The target is the Alr8555 protein from Nostocales.

Target sequence: MKTLNWIDKSAWADGEWQQEPDRIEWVYLGFPCLIVRQDPGFLCGYVGIPPTHPYYGKDGTNNELRCIQVHGKITFSEASHQSNDPKAVCHQLLPITDNYWWIGFDCTHSEDISPIIVNIFNYRDATYKNLEFVKNQVEYLAQQLSTLKTE

Starting minibinder sequence: MTEREKEIERAKEEIKSEISKMSIGEIEENADDILNALKKIKEKFGEDPAIKNLREISHFMLKLVDSRKIKNKKKAYKRIDKVIKYLYEKLQQ

Predicted structure:
Amino acid sequence: MKTLNWIDKSAWADGEWQQEPDRIEWVYLGFPCLIVRQDPGFLCGYVGIPPTHPYYGKDGTNNELRCIQVHGKITFSEASHQSNDPKAVCHQLLPITDNYWWIGFDCTHSEDISPIIVNIFNYRDATYKNLEFVKNQVEYLAQQLSTLKTE
Amino acid sequence: MTEREKEIERAKEEIKSEISKMSIGEIEENADDILNALKKIKEKFGEDPAIKNLREISHFMLKLVDSRKIKNKKKAYKRIDKVIKYLYEKLQQ
């Protein structure tokens, strides 16, 4: 597992995000996996699939993608960004040749908390979706994608 | 999902759909229209559903800044943060 910190969090309130990295790359079930923090502080999770995968090149309107069980459903389906941008959806920290298609989700729902707006609302029924939560959801996404790998 | 929950969800998605068509400047200029739509939710369904919808709409606006090709994203986030503060303050009045 490889990590990167790139966001200046000094203006944010105290919270779990202060102790968490902003980018995490690993491999699970043979898929490249990625977590990225966006500038508002919420985390996004992604799994890369190879050209041989049945879902390769399928956009967010695809019915099978809409049936995947993950936090907030699939909200990202794009070719690898292939970029040095710290938010780029690709692997940068692990040595892979990247022609992957990336499928992902975000933590931007009414039950979610983001650091940039945490002090605006009275949060009674929402939680910050932390690194452990998002990692478990990325691996759950990868498990669902792996059931289609042999087809 | 109850019929009430379906109506609240549809109202939320309608607001998100309209916002998705706006630039950052248009979001600022039309903040009162967004507020009025949220007030209709508050009037019909109560304060709690309206605030929940505003939280998701706030995330949606931040996500638009993040995903778009904007030269100064730091400034854009500050502009959206002001809109969010405005909407929350006024929705509670």

All structures and effects on binding described here are computed predictions, not measurements.

## Trial 1: Arg55Val

With the starting design as the baseline, what does Arg55Val do in the binder's third helix?

Prediction: Predicted affinity is lower. Arg55 forms a salt bridge with target Asp125, donates a hydrogen bond to the backbone of target Ser110, and lies against Ser110, Phe121 and Tyr123. Valine still meets Ser110 and Phe121, but its side chain can make neither polar bond. Binder Ile51 and Lys52 pick up contact with target Tyr123, apparently too little to compensate.

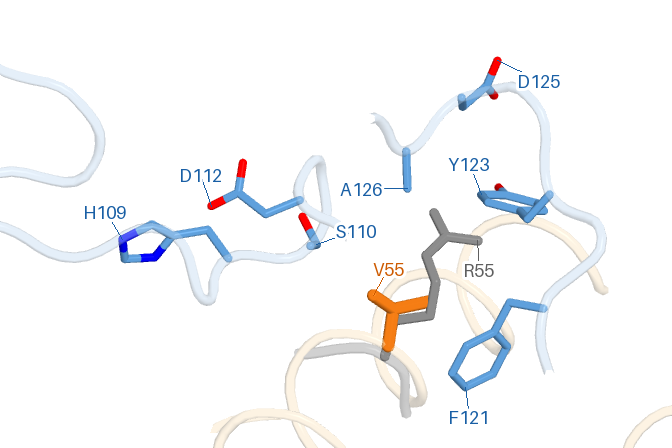
Arg55Val near target Ser110, Phe121, Tyr123 and Asp125, with the old side chain in gray, the new one in orange and target residues in blue. The close-ups each come from a single predicted structure, whose polar contacts are dashed; the description keeps to bonds found in a majority of the models.

## Trial 2: Arg55Met

How does a longer nonpolar replacement, Arg55Met, fare at the same position?

Prediction: This is a poorer predicted binder than the baseline. Methionine reaches target Phe121 and Tyr123, but the bonds to Ser110 and Asp125 disappear, and binder Lys52 also loses its bridge to Asp125. Taken with the valine result, this suggests that arginine's charged tip matters as well as its length.

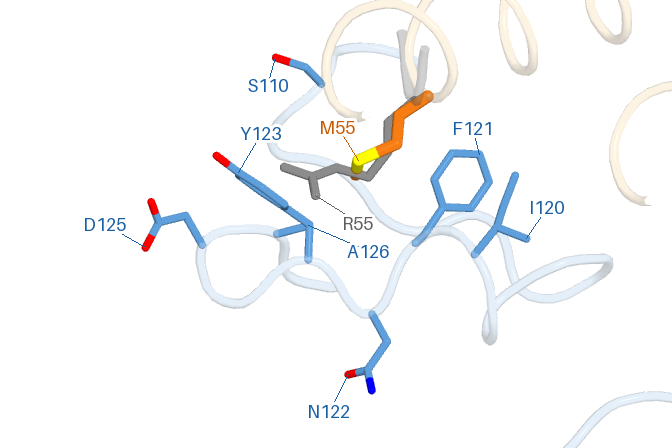
Arg55Met beside target Ser110, Phe121, Tyr123 and Asp125.

## Trial 3: Tyr77Asn + Lys85Tyr

What happens when the binder's fourth helix takes Tyr77Asn + Lys85Tyr?

Prediction: Predicted affinity is much lower. In the baseline, Tyr77 rests against target Asp39 and Pro40, and Lys85 against target Ile120. The variant cannot be placed reliably on the target, so its contacts are unknown. Removing a broad ring at one site and adding one at the other could each disturb the fit.

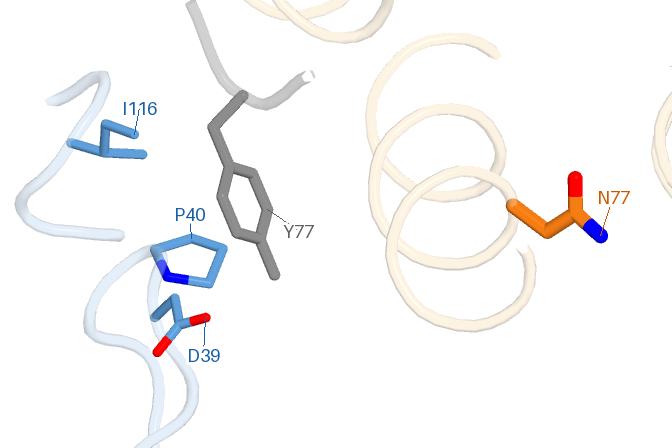
Tyr77Asn near target Asp39, Pro40 and Ile116, with the variant laid onto the baseline's pose.

## Trial 4: Ser58Met

Binder Ser58, in the third helix, faces target Phe121. What is the effect of Ser58Met?

Prediction: The replacement gives a poorer predicted binder. Methionine touches Phe121 as serine does, but binder Leu54 loses that ring, and the bridge from binder Lys52 to target Asp125 breaks. Although methionine often suits an aromatic partner, here its bulk may unsettle neighbouring contacts.

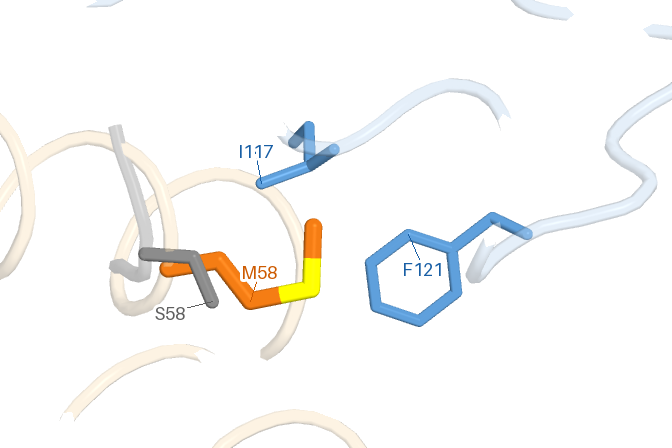
Ser58Met with target Ile117 and Phe121.

## Trial 5: Asp48Glu + Leu62Arg

How does the design respond to Asp48Glu + Leu62Arg, both in its third helix?

Prediction: It becomes a far poorer predicted binder, with no dependable model of the complex. In the baseline, Asp48 pairs with target Arg124, while Leu62 sits among target Pro40, Ile116 and Ile117. Glutamate preserves the negative charge, whereas arginine brings a charge into nonpolar surroundings. That makes Leu62Arg the likelier cause, though the pair does not isolate it.

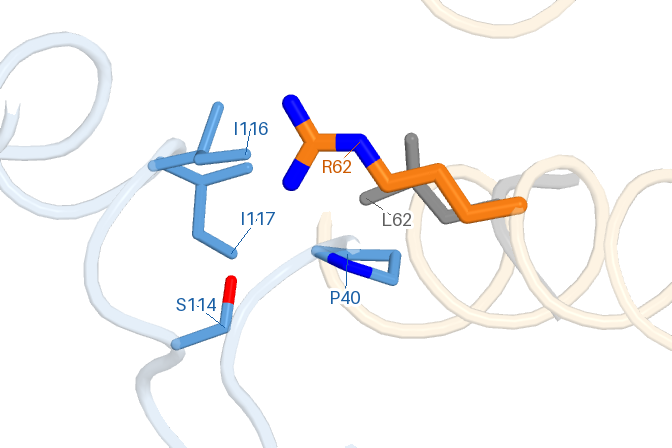
Leu62Arg among target Pro40, Ser114, Ile116 and Ile117.

## Trial 6: Tyr77Val

What follows from Tyr77Val alone in the binder's fourth helix?

Prediction: Affinity is predicted to be lower. Tyrosine lies against Asp39 and Pro40 in a target loop, while valine loses both and only grazes target Ile116. Aromatic rings stack well against proline, and valine is probably too short to stand in.

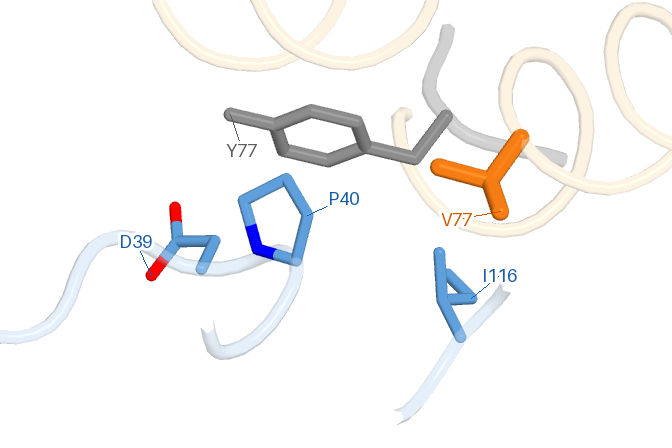
Tyr77Val beside target Asp39, Pro40 and Ile116.

## Trial 7: Leu54Asn + Ile84Trp

Where does Leu54Asn + Ile84Trp, spanning the binder's third and fourth helices, leave the design?

Prediction: Its predicted affinity is far lower, and how it would sit on the target is uncertain. Leu54 and Ile84 both touch target Phe121 in the baseline, and Ile84 also meets target Ile120. Asparagine may be too polar for this hydrophobic cluster, tryptophan may be too large, or both.

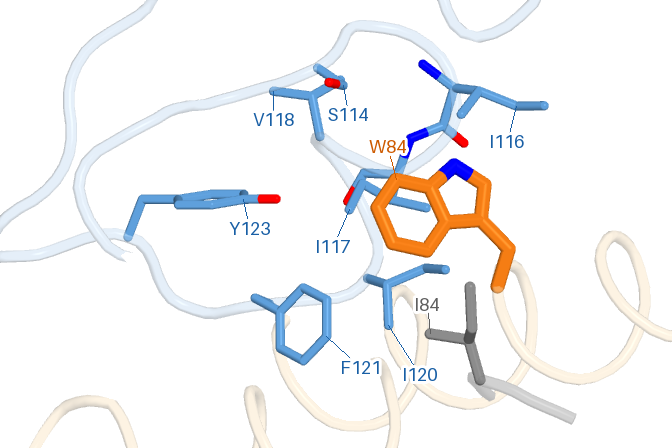
Ile84Trp near target Ile117, Ile120 and Phe121, with the variant superimposed on the baseline's pose.

## Trial 8: Glu56His + Tyr77Thr

What should we expect from Glu56His + Tyr77Thr, again in the binder's third and fourth helices?

Prediction: The pair makes a much poorer predicted binder, with no trustworthy placement. Baseline Glu56 only brushes target Thr108, His109 and Ser110, whereas Tyr77 leans on target Asp39 and Pro40. Losing that ring plausibly contributes, as with valine, but the larger drop could reflect threonine, histidine or their combination.

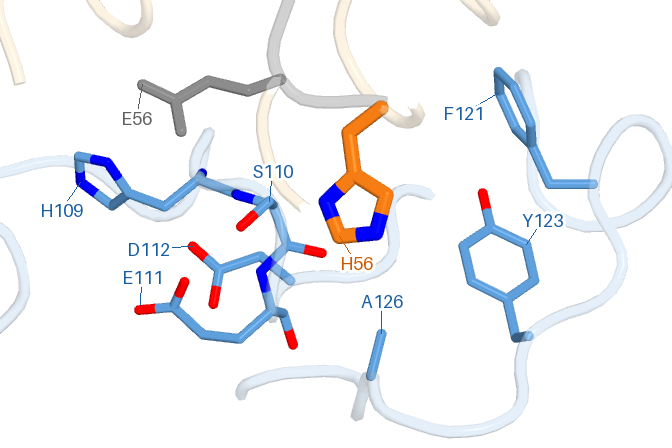
Glu56His near target His109, Ser110 and Asp112, with the variant laid onto the baseline's pose.

## Trial 9: Arg55Met + Lys85Trp

What does Arg55Met + Lys85Trp do, pairing an earlier replacement with one in the binder's fourth helix?

Prediction: Predicted affinity is much lower, and the modelled complex is too uncertain to read. Methionine cannot reproduce Arg55's bonds to target Ser110 and Asp125, and tryptophan puts a bulky ring where flexible Lys85 meets target Ile120. Arg55Met alone costs less, so Lys85Trp appears to add to the penalty, at least in this combination.

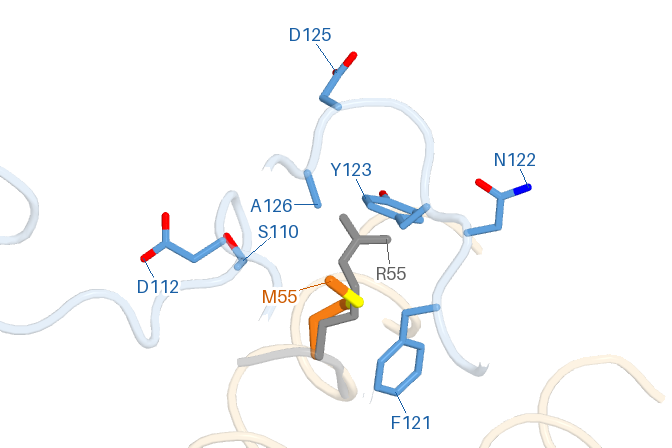
Arg55Met with target Ser110, Phe121, Tyr123 and Asp125.

## Trial 10: Asp81Ala

How does Asp81Ala, in the binder's fourth helix, compare with the baseline?

Prediction: Predicted affinity is much higher, and this variant becomes the baseline. Asp81 lies just within reach of target Ile116, Ile117 and Ile120, and alanine makes only light contact with the last two. The gain therefore probably comes from removing a charge beside a hydrophobic patch, where a carboxylate gives up water without finding a partner. Elsewhere, binder His59 gains a hydrogen bond to the backbone of target His109, which may also help.

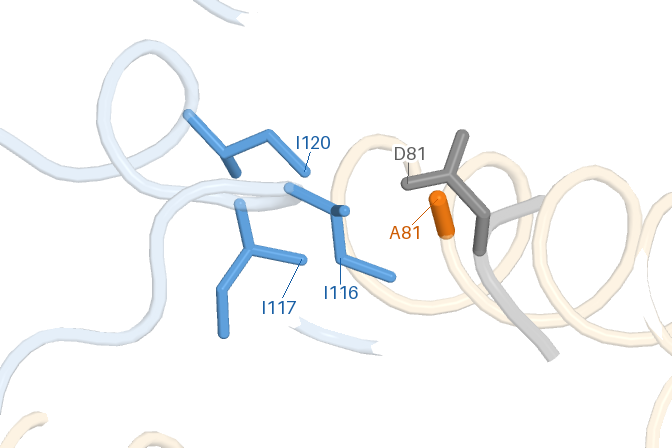
Asp81Ala facing target Ile116, Ile117 and Ile120.

## Trial 11: Glu56Ser + Asp66Leu

With Ala81 in place, what comes of Glu56Ser + Asp66Leu in the binder's third helix?

Prediction: The result is a better predicted binder, and both replacements join the baseline. Asp66 bridges to target Lys87 but also sits near the like charge of target Asp39. Leucine trades these for contacts with target Gln38, Phe42, Cys44 and Asp106. Serine at binder position 56 touches target Ser110 more lightly than glutamate does.

Elsewhere, binder Arg55 no longer presses against target Ser110, though its hydrogen bond remains. Binder Lys63 loses target Phe42, and binder Lys73 is no longer close to the like charge of target Lys87. The leucine's new contacts and reduced repulsion could explain the gain, but neither replacement is tested alone.

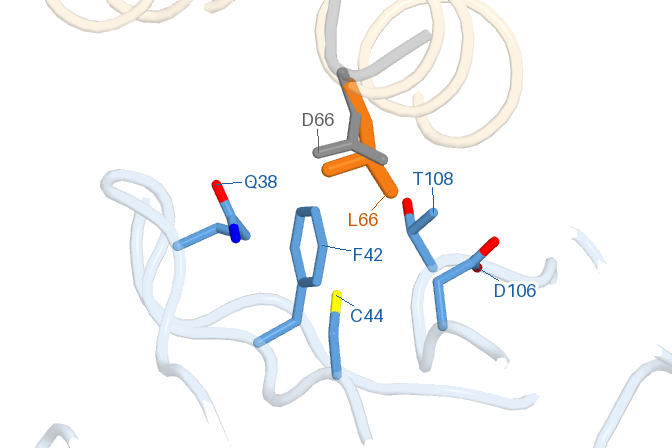
Asp66Leu among target Gln38, Phe42, Cys44 and Asp106, with the old binder laid onto the new pose.

## Trial 12: Lys63Leu

One helical turn from binder Leu66, what does Lys63Leu do?

Prediction: It leaves predicted affinity far lower. Lys63 forms a salt bridge with target Asp106 and touches target Thr108. Leucine keeps Thr108 and adds target Phe42, while binder Lys52 and Ser56 settle against target Ser110. These additions apparently cannot make up for the lost charge pair.

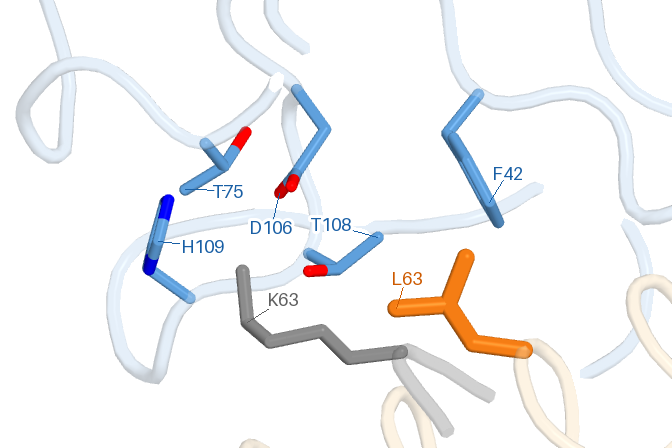
Lys63Leu beside target Phe42, Asp106 and Thr108.

## Trial 13: Arg55Leu + Leu62Glu

How does the binder fare with Arg55Leu + Leu62Glu in its third helix?

Prediction: It is a much poorer predicted binder, and no convincing bound arrangement emerges. Leucine cannot supply Arg55's bonds to target Ser110 and Asp125, and glutamate puts a charge where Leu62 meets target Pro40. Both echo earlier losses at these positions, but their shares cannot be separated.

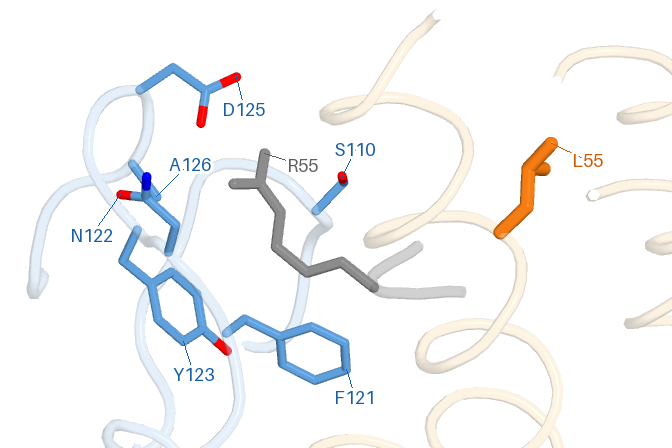
Arg55Leu near target Ser110, Phe121, Tyr123 and Asp125, with the variant superimposed on the baseline's pose.

## Trial 14: Leu54Arg

What is the effect of Leu54Arg, also in the binder's third helix?

Prediction: Affinity is predicted to be much lower. Leu54 rests against target Phe121, whereas arginine finds no consistent partner. The binder shifts on the target, and its Arg55 loses both the hydrogen bond to target Ser110 and contact with Phe121. The leucine thus seems to help hold its neighbour in position.

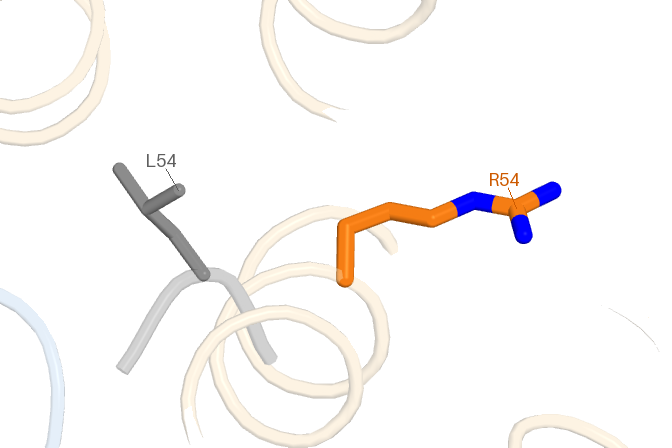
Leu54Arg, with the old binder laid onto the new pose and no target residue near enough to be drawn.

## Trial 15: Lys63Ile

What happens at binder position 63 with Lys63Ile?

Prediction: This variant is a far poorer predicted binder than the baseline. Lys63 engages target Asp106 and Thr108, but isoleucine's contacts are unknown because the variant has no reliable placement. Leucine and isoleucine differ in shape and both lack a charge, which points to the missing salt bridge as their shared problem.

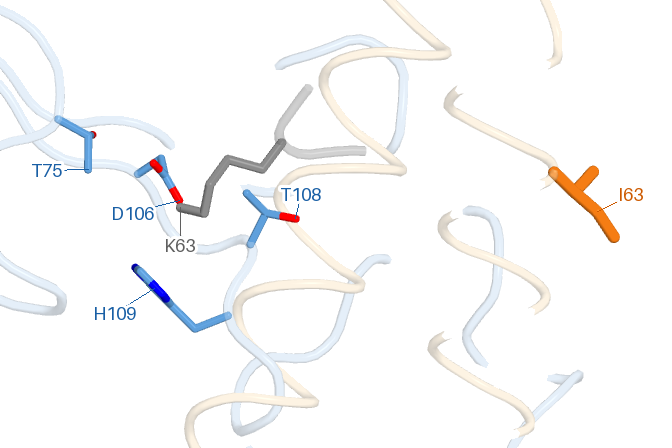
Lys63Ile near target Asp106 and Thr108, with the variant laid onto the baseline's pose.

## The resulting design

The best design in the series carries Glu56Ser + Asp66Leu + Asp81Ala. Its predicted affinity is much higher than the starting design's, and its interface is modelled with confidence.

Final sequence: MTEREKEIERAKEEIKSEISKMSIGEIEENADDILNALKKIKEKFGEDPAIKNLRSISHFMLKLVLSRKIKNKKKAYKRIAKVIKYLYEKLQQ

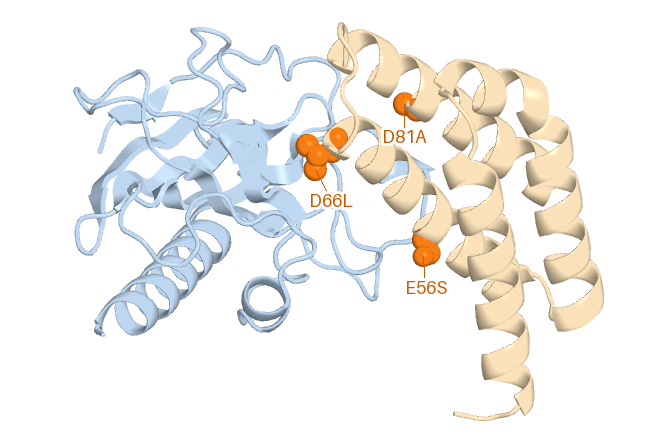
The whole final complex, with the target in pale blue, the binder in pale orange and the side chains that differ from the start as orange spheres.

## What does this target want from a binder?

The predictions favor an uncharged, largely nonpolar surface opposite target Ile116, Ile117, Ile120 and Phe121. Binder Leu54, Ala81, Ile84 and Tyr88 provide it, with small Ser58 preferred to methionine. Alanine in place of aspartate at position 81 is the clearest single gain. Binder Leu62 and aromatic Tyr77 cover target Pro40, and binder Leu66, favored together with Ser56, extends the interface to target Phe42 and Cys44.

They also favor positive charges facing the target's aspartates: binder Lys63 for Asp106, and binder Arg55 for Asp125 and the nearby Ser110 backbone. Binder Lys52, His59, Lys74 and Tyr88 all make contacts in the final model, but their preferences are untested.

The changes to avoid, by these predictions, are nonpolar replacements at binder positions 55 and 63, arginine at 54, added bulk at 58 and loss of the ring at 77. Charges at 62 and large aromatics at 84 or 85 also look unfavorable, although that evidence comes only from paired replacements.